Interviewer: The target is a STAS/SEC14 domain-containing protein from Chryseolinea soli: MQLFFETDYIIISYDKANQVLVGKWKIAPTSAEFREGMNSLIAAMEHFKTGKILTDTTYLGTIHPNDQRWSATEWKQRATKVGYSKIAIIIPADVFTQMAVEDTINQLESPLLFAYFNNTEDAIDWIK

The starting design is a 78-residue minibinder: SPETITYRLPLERKESLSPAEQFRELLQVLQLMIFIVAMSPGAEVEEIDIENASILSPEQRREVRRFAREWGVKVRLQ

In silico complex, binder last:
């Protein structure tokens, strides 16, 4: 694992063997910290030339609605331009249990490009 | 075009929580679900089907609908 970026609220590393960015939110960020961490993920994808992200959101907490909308629009558009293609998301175990009764996904014409997990090992196995 | 996703969320009463505490937890789960899909490549949440919504008060149901409008997501309360 090669360290790329670390603050008190996020650590971003590169797993060279699997060509996956590994991001972990260490504490719940402020709005500015959240956007800085998300933008650093884009910088890492560009630097390492990978579009695969594994992110641990266990401690991410609640994200302001404006920041969530920004993530879905501006961030995702910019990330896609530098090659963002696949994400594995580690979520809190209690949330994962609630989501285990997953609804029918509308007809998929292509492979799933995202998945959520309650542990790192399953996330790595899926995204590699 | 992005794949649209419908999530089904069956509500059950949690005896260890007050109704207000349980409702706050529901909003946190909804927010995380929307965030996860919204940042995912090639995907977009179109609708969330909340089942057994009769355990929510009329005021809570109105708040869920306002939340869904704020996020641009359809919600069905069943």

How does it sit?

Designer: All structures and outcomes here are model predictions, untested by experiment. The binder's first helix lays Leu32, Met33, Phe35, Ile36 and Met39 against a largely hydrophobic target surface that includes Phe34, Met38, Leu60, Ile89 and Met99. In the following loop, Pro41 rests on target Tyr84, Ser85, Lys86 and Leu113. Binder Ile5, in the first strand, meets target Phe114, and Trp71, in the second helix, meets target Pro65 and Gln68.

Interviewer: What does T6S do? Binder Thr6, in the first strand, only grazes target Thr104 and Asn106.

Designer: Predicted binding is essentially unchanged. Serine keeps no steady contact, and the lost methyl group probably contributed little.

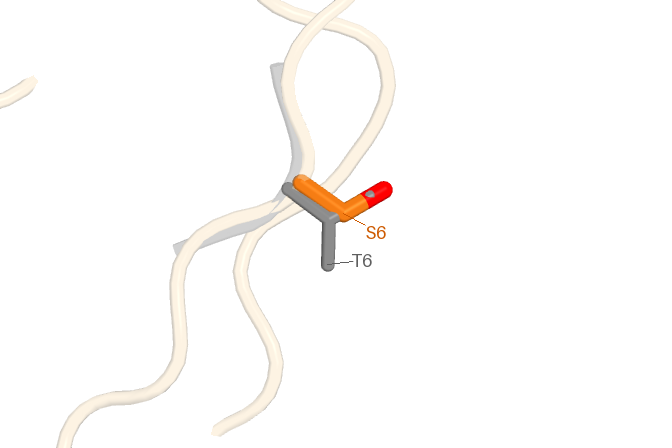
T6S, with the old binder laid onto the new pose and no target residue near enough to draw; close-ups show old side chains gray, new ones orange and target residues blue. Throughout, dashed lines are the polar contacts of just the one model drawn; the text goes by what most predictions agree on, which may be fewer bonds.

Interviewer: And F35M? Binder Phe35 sits against target Phe34, Leu60 and Gln68.

Designer: The prediction stays level. Methionine leans on target Ile63 and Gln68, so a flexible hydrophobic chain seems able to stand in for the ring. The starting design remains the incumbent, the best so far.

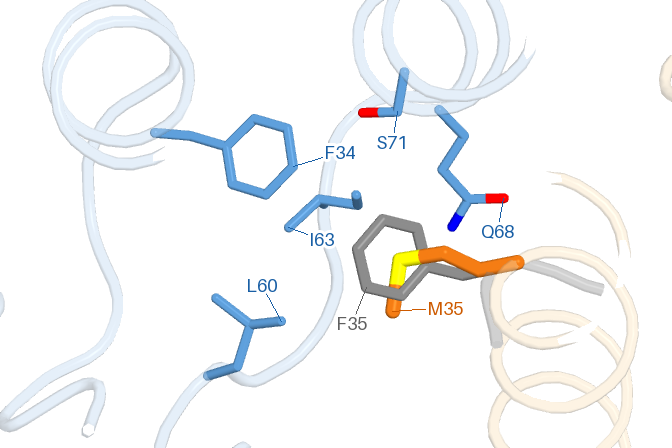
F35M beside target Phe34, Leu60, Ile63, Gln68 and Ser71.

Interviewer: What about R8N, where the first strand's arginine brushes target Val101?

Designer: There is no real difference in predicted binding. Asparagine just reaches target Glu102, and neither side chain appears to contribute much.

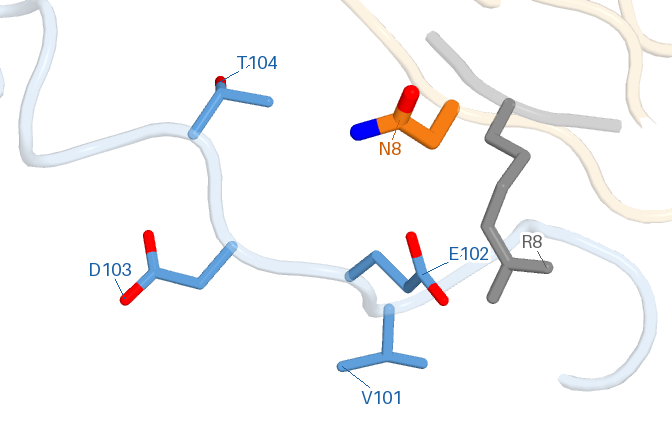
R8N near target Val101, Glu102, Asp103 and Thr104.

Interviewer: How does F35D fare, replacing the ring that meets target Phe34, Leu60 and Gln68?

Designer: It is predicted to diminish binding. No reliable pose emerges, so contacts can't be read. Burying a short, charged side chain among hydrophobic residues likely costs too much in lost hydration.

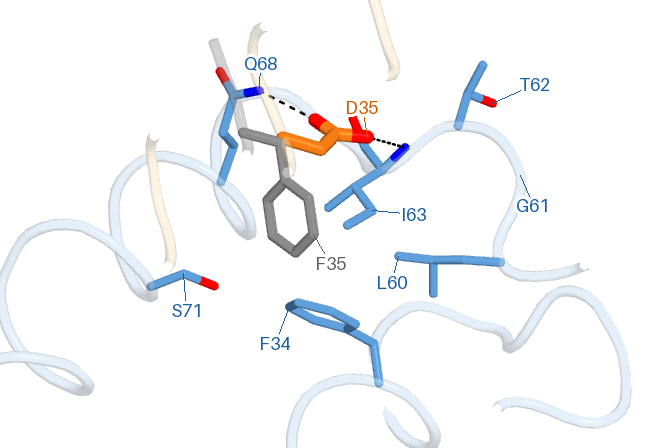
F35D with target Phe34, Leu60, Ile63, Gln68 and Ser71 among the surrounding residues.

Interviewer: And F35W, at that same site?

Designer: Predicted binding is stronger, and this design becomes the incumbent. Tryptophan keeps the contacts with target Phe34, Leu60 and Gln68 and adds a hydrogen bond to Ser71. Its indole plausibly suits a hydrophobic site with a polar rim, offering both a broad ring and an NH donor. Elsewhere, binder Thr6 gains a hydrogen bond to target Thr104.

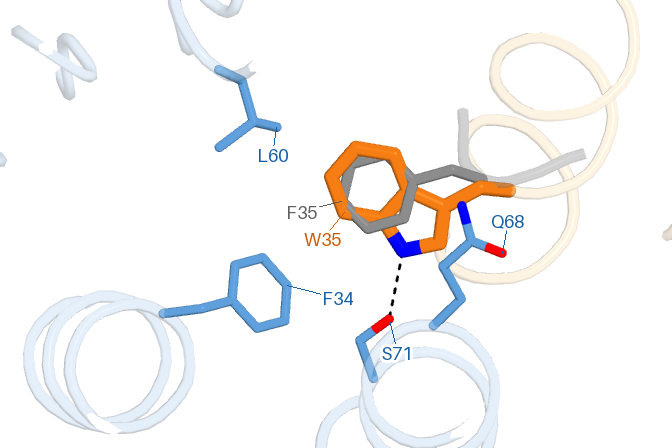
F35W among target Phe34, Leu60, Gln68 and Ser71.

Interviewer: What about E3M/I36K? Binder Glu3, in the first strand, lies against target Leu108 and hydrogen-bonds to Ser110 and the Glu109 backbone. Binder Ile36 touches target Ile89.

Designer: Together they leave predicted binding about where it was. The pose shifts: Met3 skims target Pro111 and Leu112, while Lys36 forms a salt bridge with Asp103 and lies along Leu112, Phe114 and Tyr116. Binder Trp35 loses target Phe34, so gains and losses may cancel.

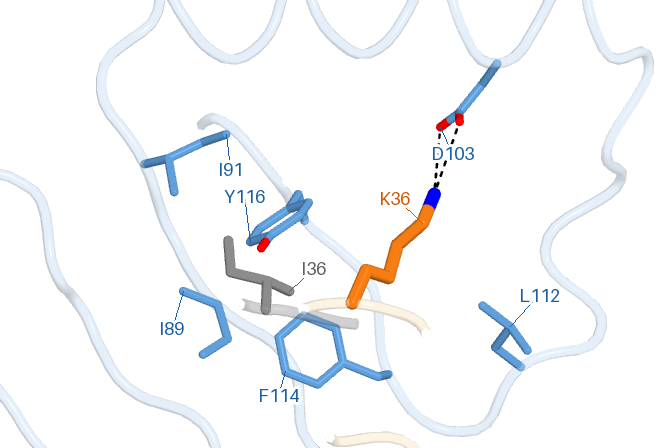
I36K near target Ile89, Ile91, Asp103, Leu112, Phe114 and Tyr116.

Interviewer: Does E3K matter, reversing the charge beside target Leu108, Glu109 and Ser110?

Designer: Not appreciably, in the prediction. Lysine also hydrogen-bonds to target Ser110, which suggests this spot has little preference between charges.

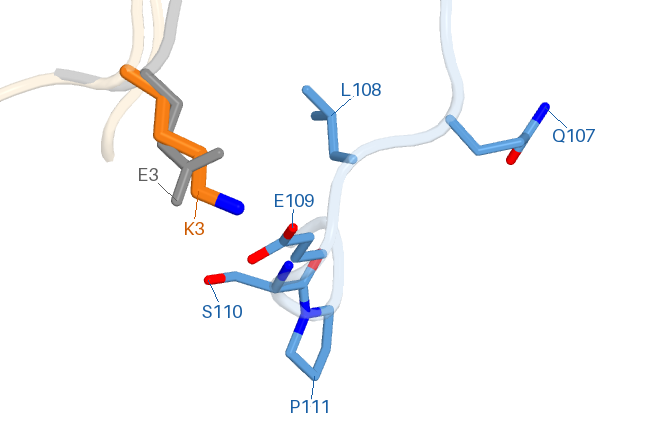
E3K alongside target residues Gln107 to Pro111.

Interviewer: And Q31H/W71S? In the incumbent, binder Gln31 and Trp71 both rest against target Gln68.

Designer: Predicted binding holds steady. His31 touches target Thr62 and hydrogen-bonds to Gln68 and the Ile63 backbone, while Ser71 makes only glancing contact. Histidine may make up for the lost ring, but the paired changes can't be separated.

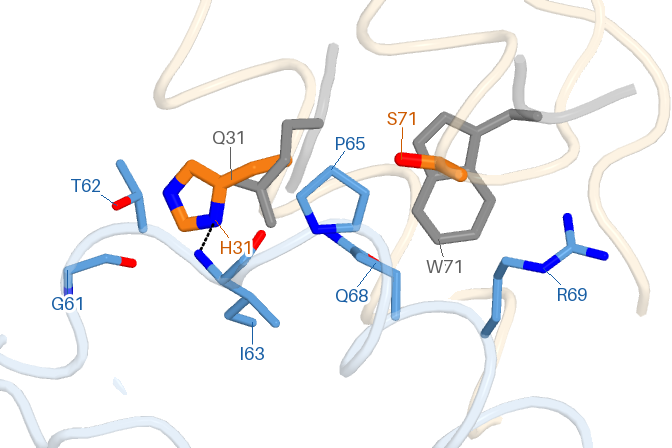
Q31H/W71S with target Gly61, Thr62, Ile63, Pro65, Gln68 and Arg69.

Interviewer: What comes of R8W? Binder Arg8 now just skirts target Thr104.

Designer: This design is predicted to bind much like the incumbent. Tryptophan settles against target Ile105, but binder Thr6 loses its hydrogen bond to target Thr104, perhaps offsetting the added packing.

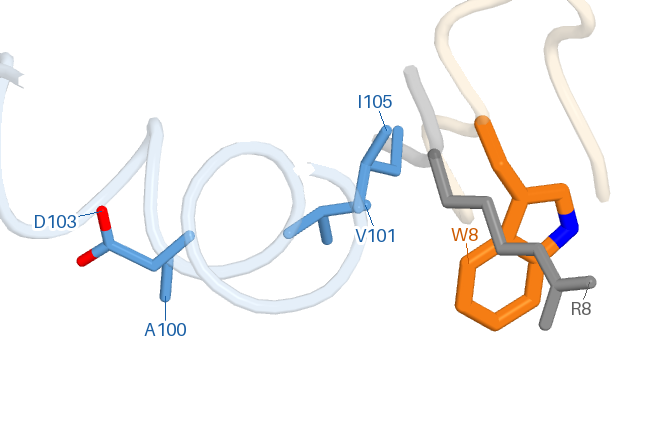
R8W near target Ala100, Val101, Asp103 and Ile105.

Interviewer: Take S40E/P41V, in the loop after the first helix. Binder Ser40 touches target Phe114 and hydrogen-bonds through its backbone to Lys76; Pro41 sits on target Tyr84, Ser85 and Leu113.

Designer: Predicted binding is weaker. The binder moves, with Glu40 hydrogen-bonding to target Tyr84 and Val41 meeting Leu108 and Phe114, while binder Trp35 leaves target Phe34. A small serine and a rigid proline may shape the loop to fit, though neither change can be blamed alone.

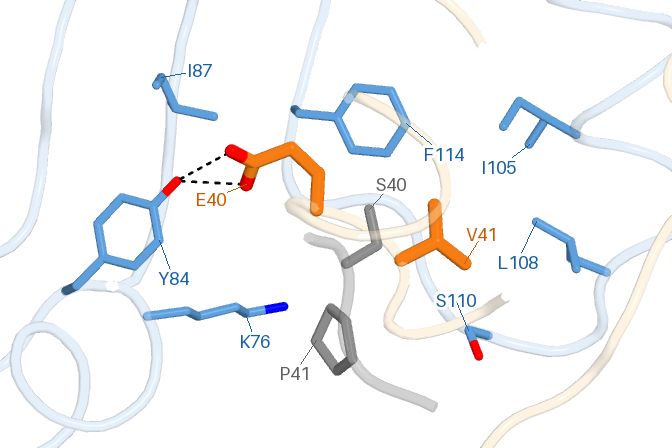
S40E/P41V, with the old binder laid onto the new pose, near target Lys76, Tyr84, Ile87, Leu108 and Phe114.

Interviewer: How about Y7K? This first-strand tyrosine lightly touches target Thr104, Phe114 and Tyr116.

Designer: Predicted binding is comparable, so Tyr7 stays. Lysine makes a salt bridge with target Asp103, but such pairs often gain little when they compete with water.

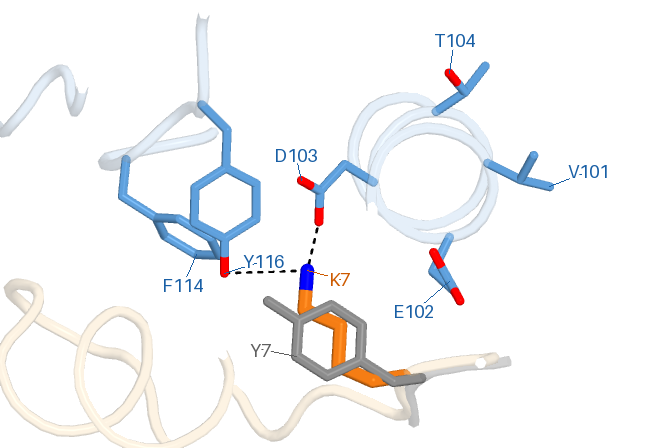
Y7K near target residues Val101 to Thr104, Phe114 and Tyr116.

Interviewer: And R8L/P41A? Binder Arg8 grazes target Thr104, and Pro41 lies on Tyr84, Ser85 and Leu113.

Designer: The pair is predicted to diminish binding sharply, and no dependable pose remains. Position 8 tolerates asparagine and tryptophan, whereas both designs lacking Pro41 fall behind. That points toward the proline, although no design changes it alone.

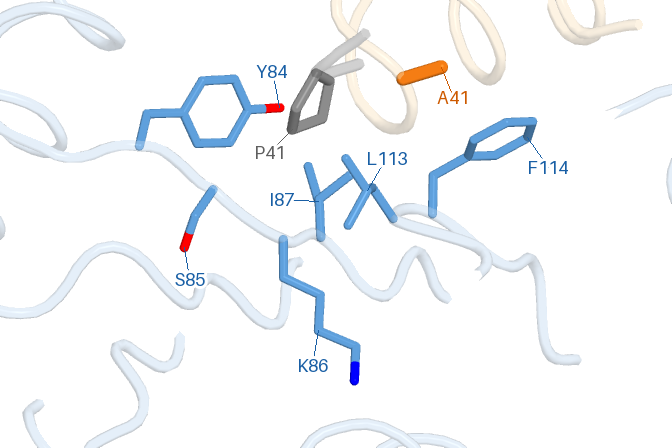
P41A, with the variant laid onto the earlier design's pose, near target residues Tyr84 to Ile87, Leu113 and Phe114.

Interviewer: What does E3A do, removing the glutamate that reaches target Leu108, Glu109 and Ser110?

Designer: It leaves predicted binding much the same. Alanine scarcely reaches target Leu108 and Leu112, so the glutamate's hydrogen bonds look dispensable.

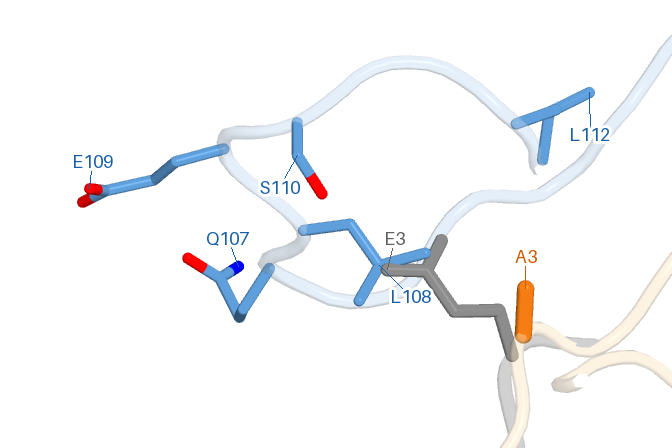
E3A beside target residues Gln107 to Ser110 and Leu112.

Interviewer: And E3Y/I50V? That replaces the same glutamate, along with a third-strand isoleucine that has no consistent target contact.

Designer: This combination is predicted to boost binding and becomes the incumbent, keeping Trp35. Tyr3 lies against target Phe114, while Val50 still has no steady partner. Binder Tyr7 and Leu32 gain contact with target Glu102 and Met99, respectively. Aromatic packing could supply what methionine, lysine and alanine at position 3 don't, but an indirect effect of Val50 can't be excluded.

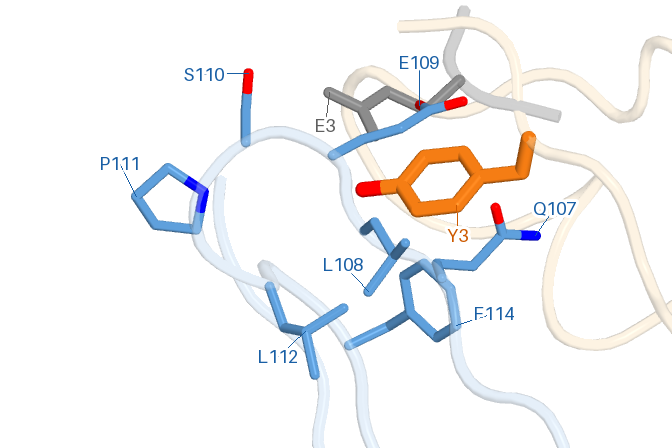
E3Y near target residues Gln107 to Leu112 and Phe114.

Interviewer: What about W71Y? Binder Trp71 currently lies across target Gln68, Arg69 and Ala72.

Designer: Predicted binding is stronger, so Tyr71 is carried forward with the other accepted changes. It rests on target Pro65 and Gln68 and hydrogen-bonds to the Ile63 backbone. The pose also shifts, and binder Pro2 pairs backbone to backbone with target Thr104. Tyrosine seems to combine ring packing with a well-placed hydroxyl, though the repositioning may contribute too.

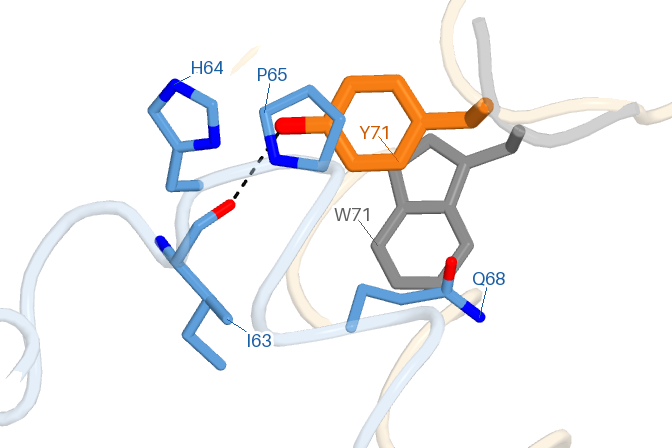
W71Y, with the old binder laid onto the new pose, beside target Ile63, His64, Pro65 and Gln68.

Interviewer: And V29T? Binder Val29, in the first helix, sits against target Val95 and Met99.

Designer: Predicted binding is far weaker, so valine stays. Threonine keeps target Val95 but loses Met99, and binder Pro2 loses its hold on target Thr104. The shape is similar, but swapping a methyl for a hydroxyl probably suits this hydrophobic patch poorly, and threonine also tends to be a weak helix former.

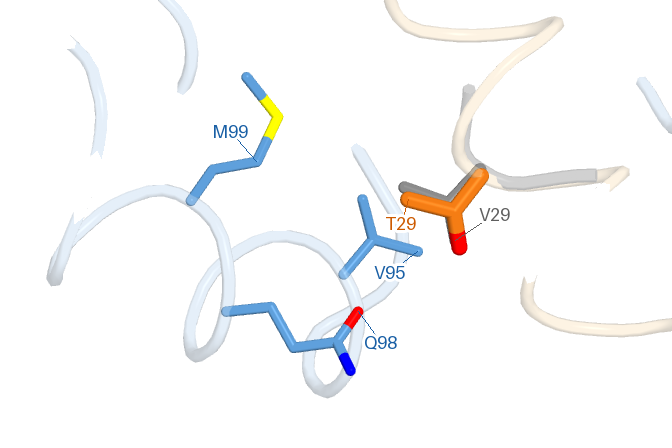
V29T facing target Val95, Gln98 and Met99.

Interviewer: Which design is best overall?

Designer: The one carrying E3Y/F35W/I50V/W71Y: SPYTITYRLPLERKESLSPAEQFRELLQVLQLMIWIVAMSPGAEVEEIDVENASILSPEQRREVRRFAREYGVKVRLQ

Its predicted binding is far stronger than the starting design's, and its interface is modelled with confidence.

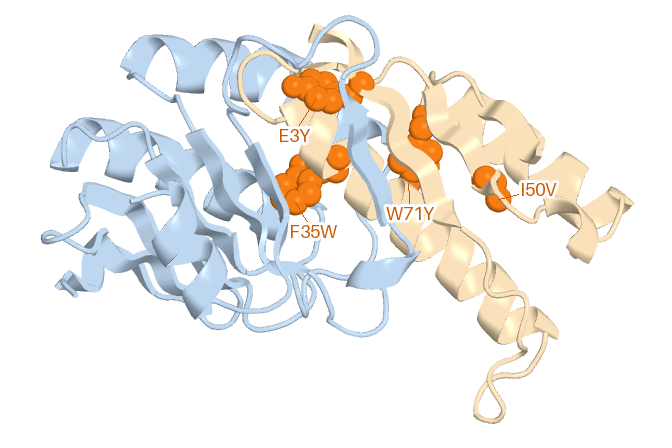
The final complex, with the target pale blue, the binder pale orange and side chains that differ from the start as orange spheres.

Interviewer: So what does this target want from a binder?

Designer: The predictions favor a hydrophobic helix face with well-placed polar groups at its edges. Binder position 35 does best with tryptophan, which packs among target Phe34, Met38, Thr57, Leu60, Ile63 and Gln68 and hydrogen-bonds to Ser71. Position 29 favors nonpolar valine against target Val95 and Met99, while binder Met33, Ile36 and Met39 extend the hydrophobic face. Position 71 favors tyrosine, which reaches the target's Ile63 backbone.

The binder's first strand pairs its backbone with the target stretch from Gln98 to Thr104. Tyrosine at position 3, against target Phe114, appears useful, although it arrives together with Val50. The loop seems best left with Ser40 and Pro41, holding target Lys76 and the surface around Tyr84.

The predictions argue against aspartate at 35, threonine at 29 and, less certainly, replacing Pro41. Designs that add salt bridges to target Asp103, or only swap a side chain at 6 or 8, show no predicted gain in the poses where they are tried.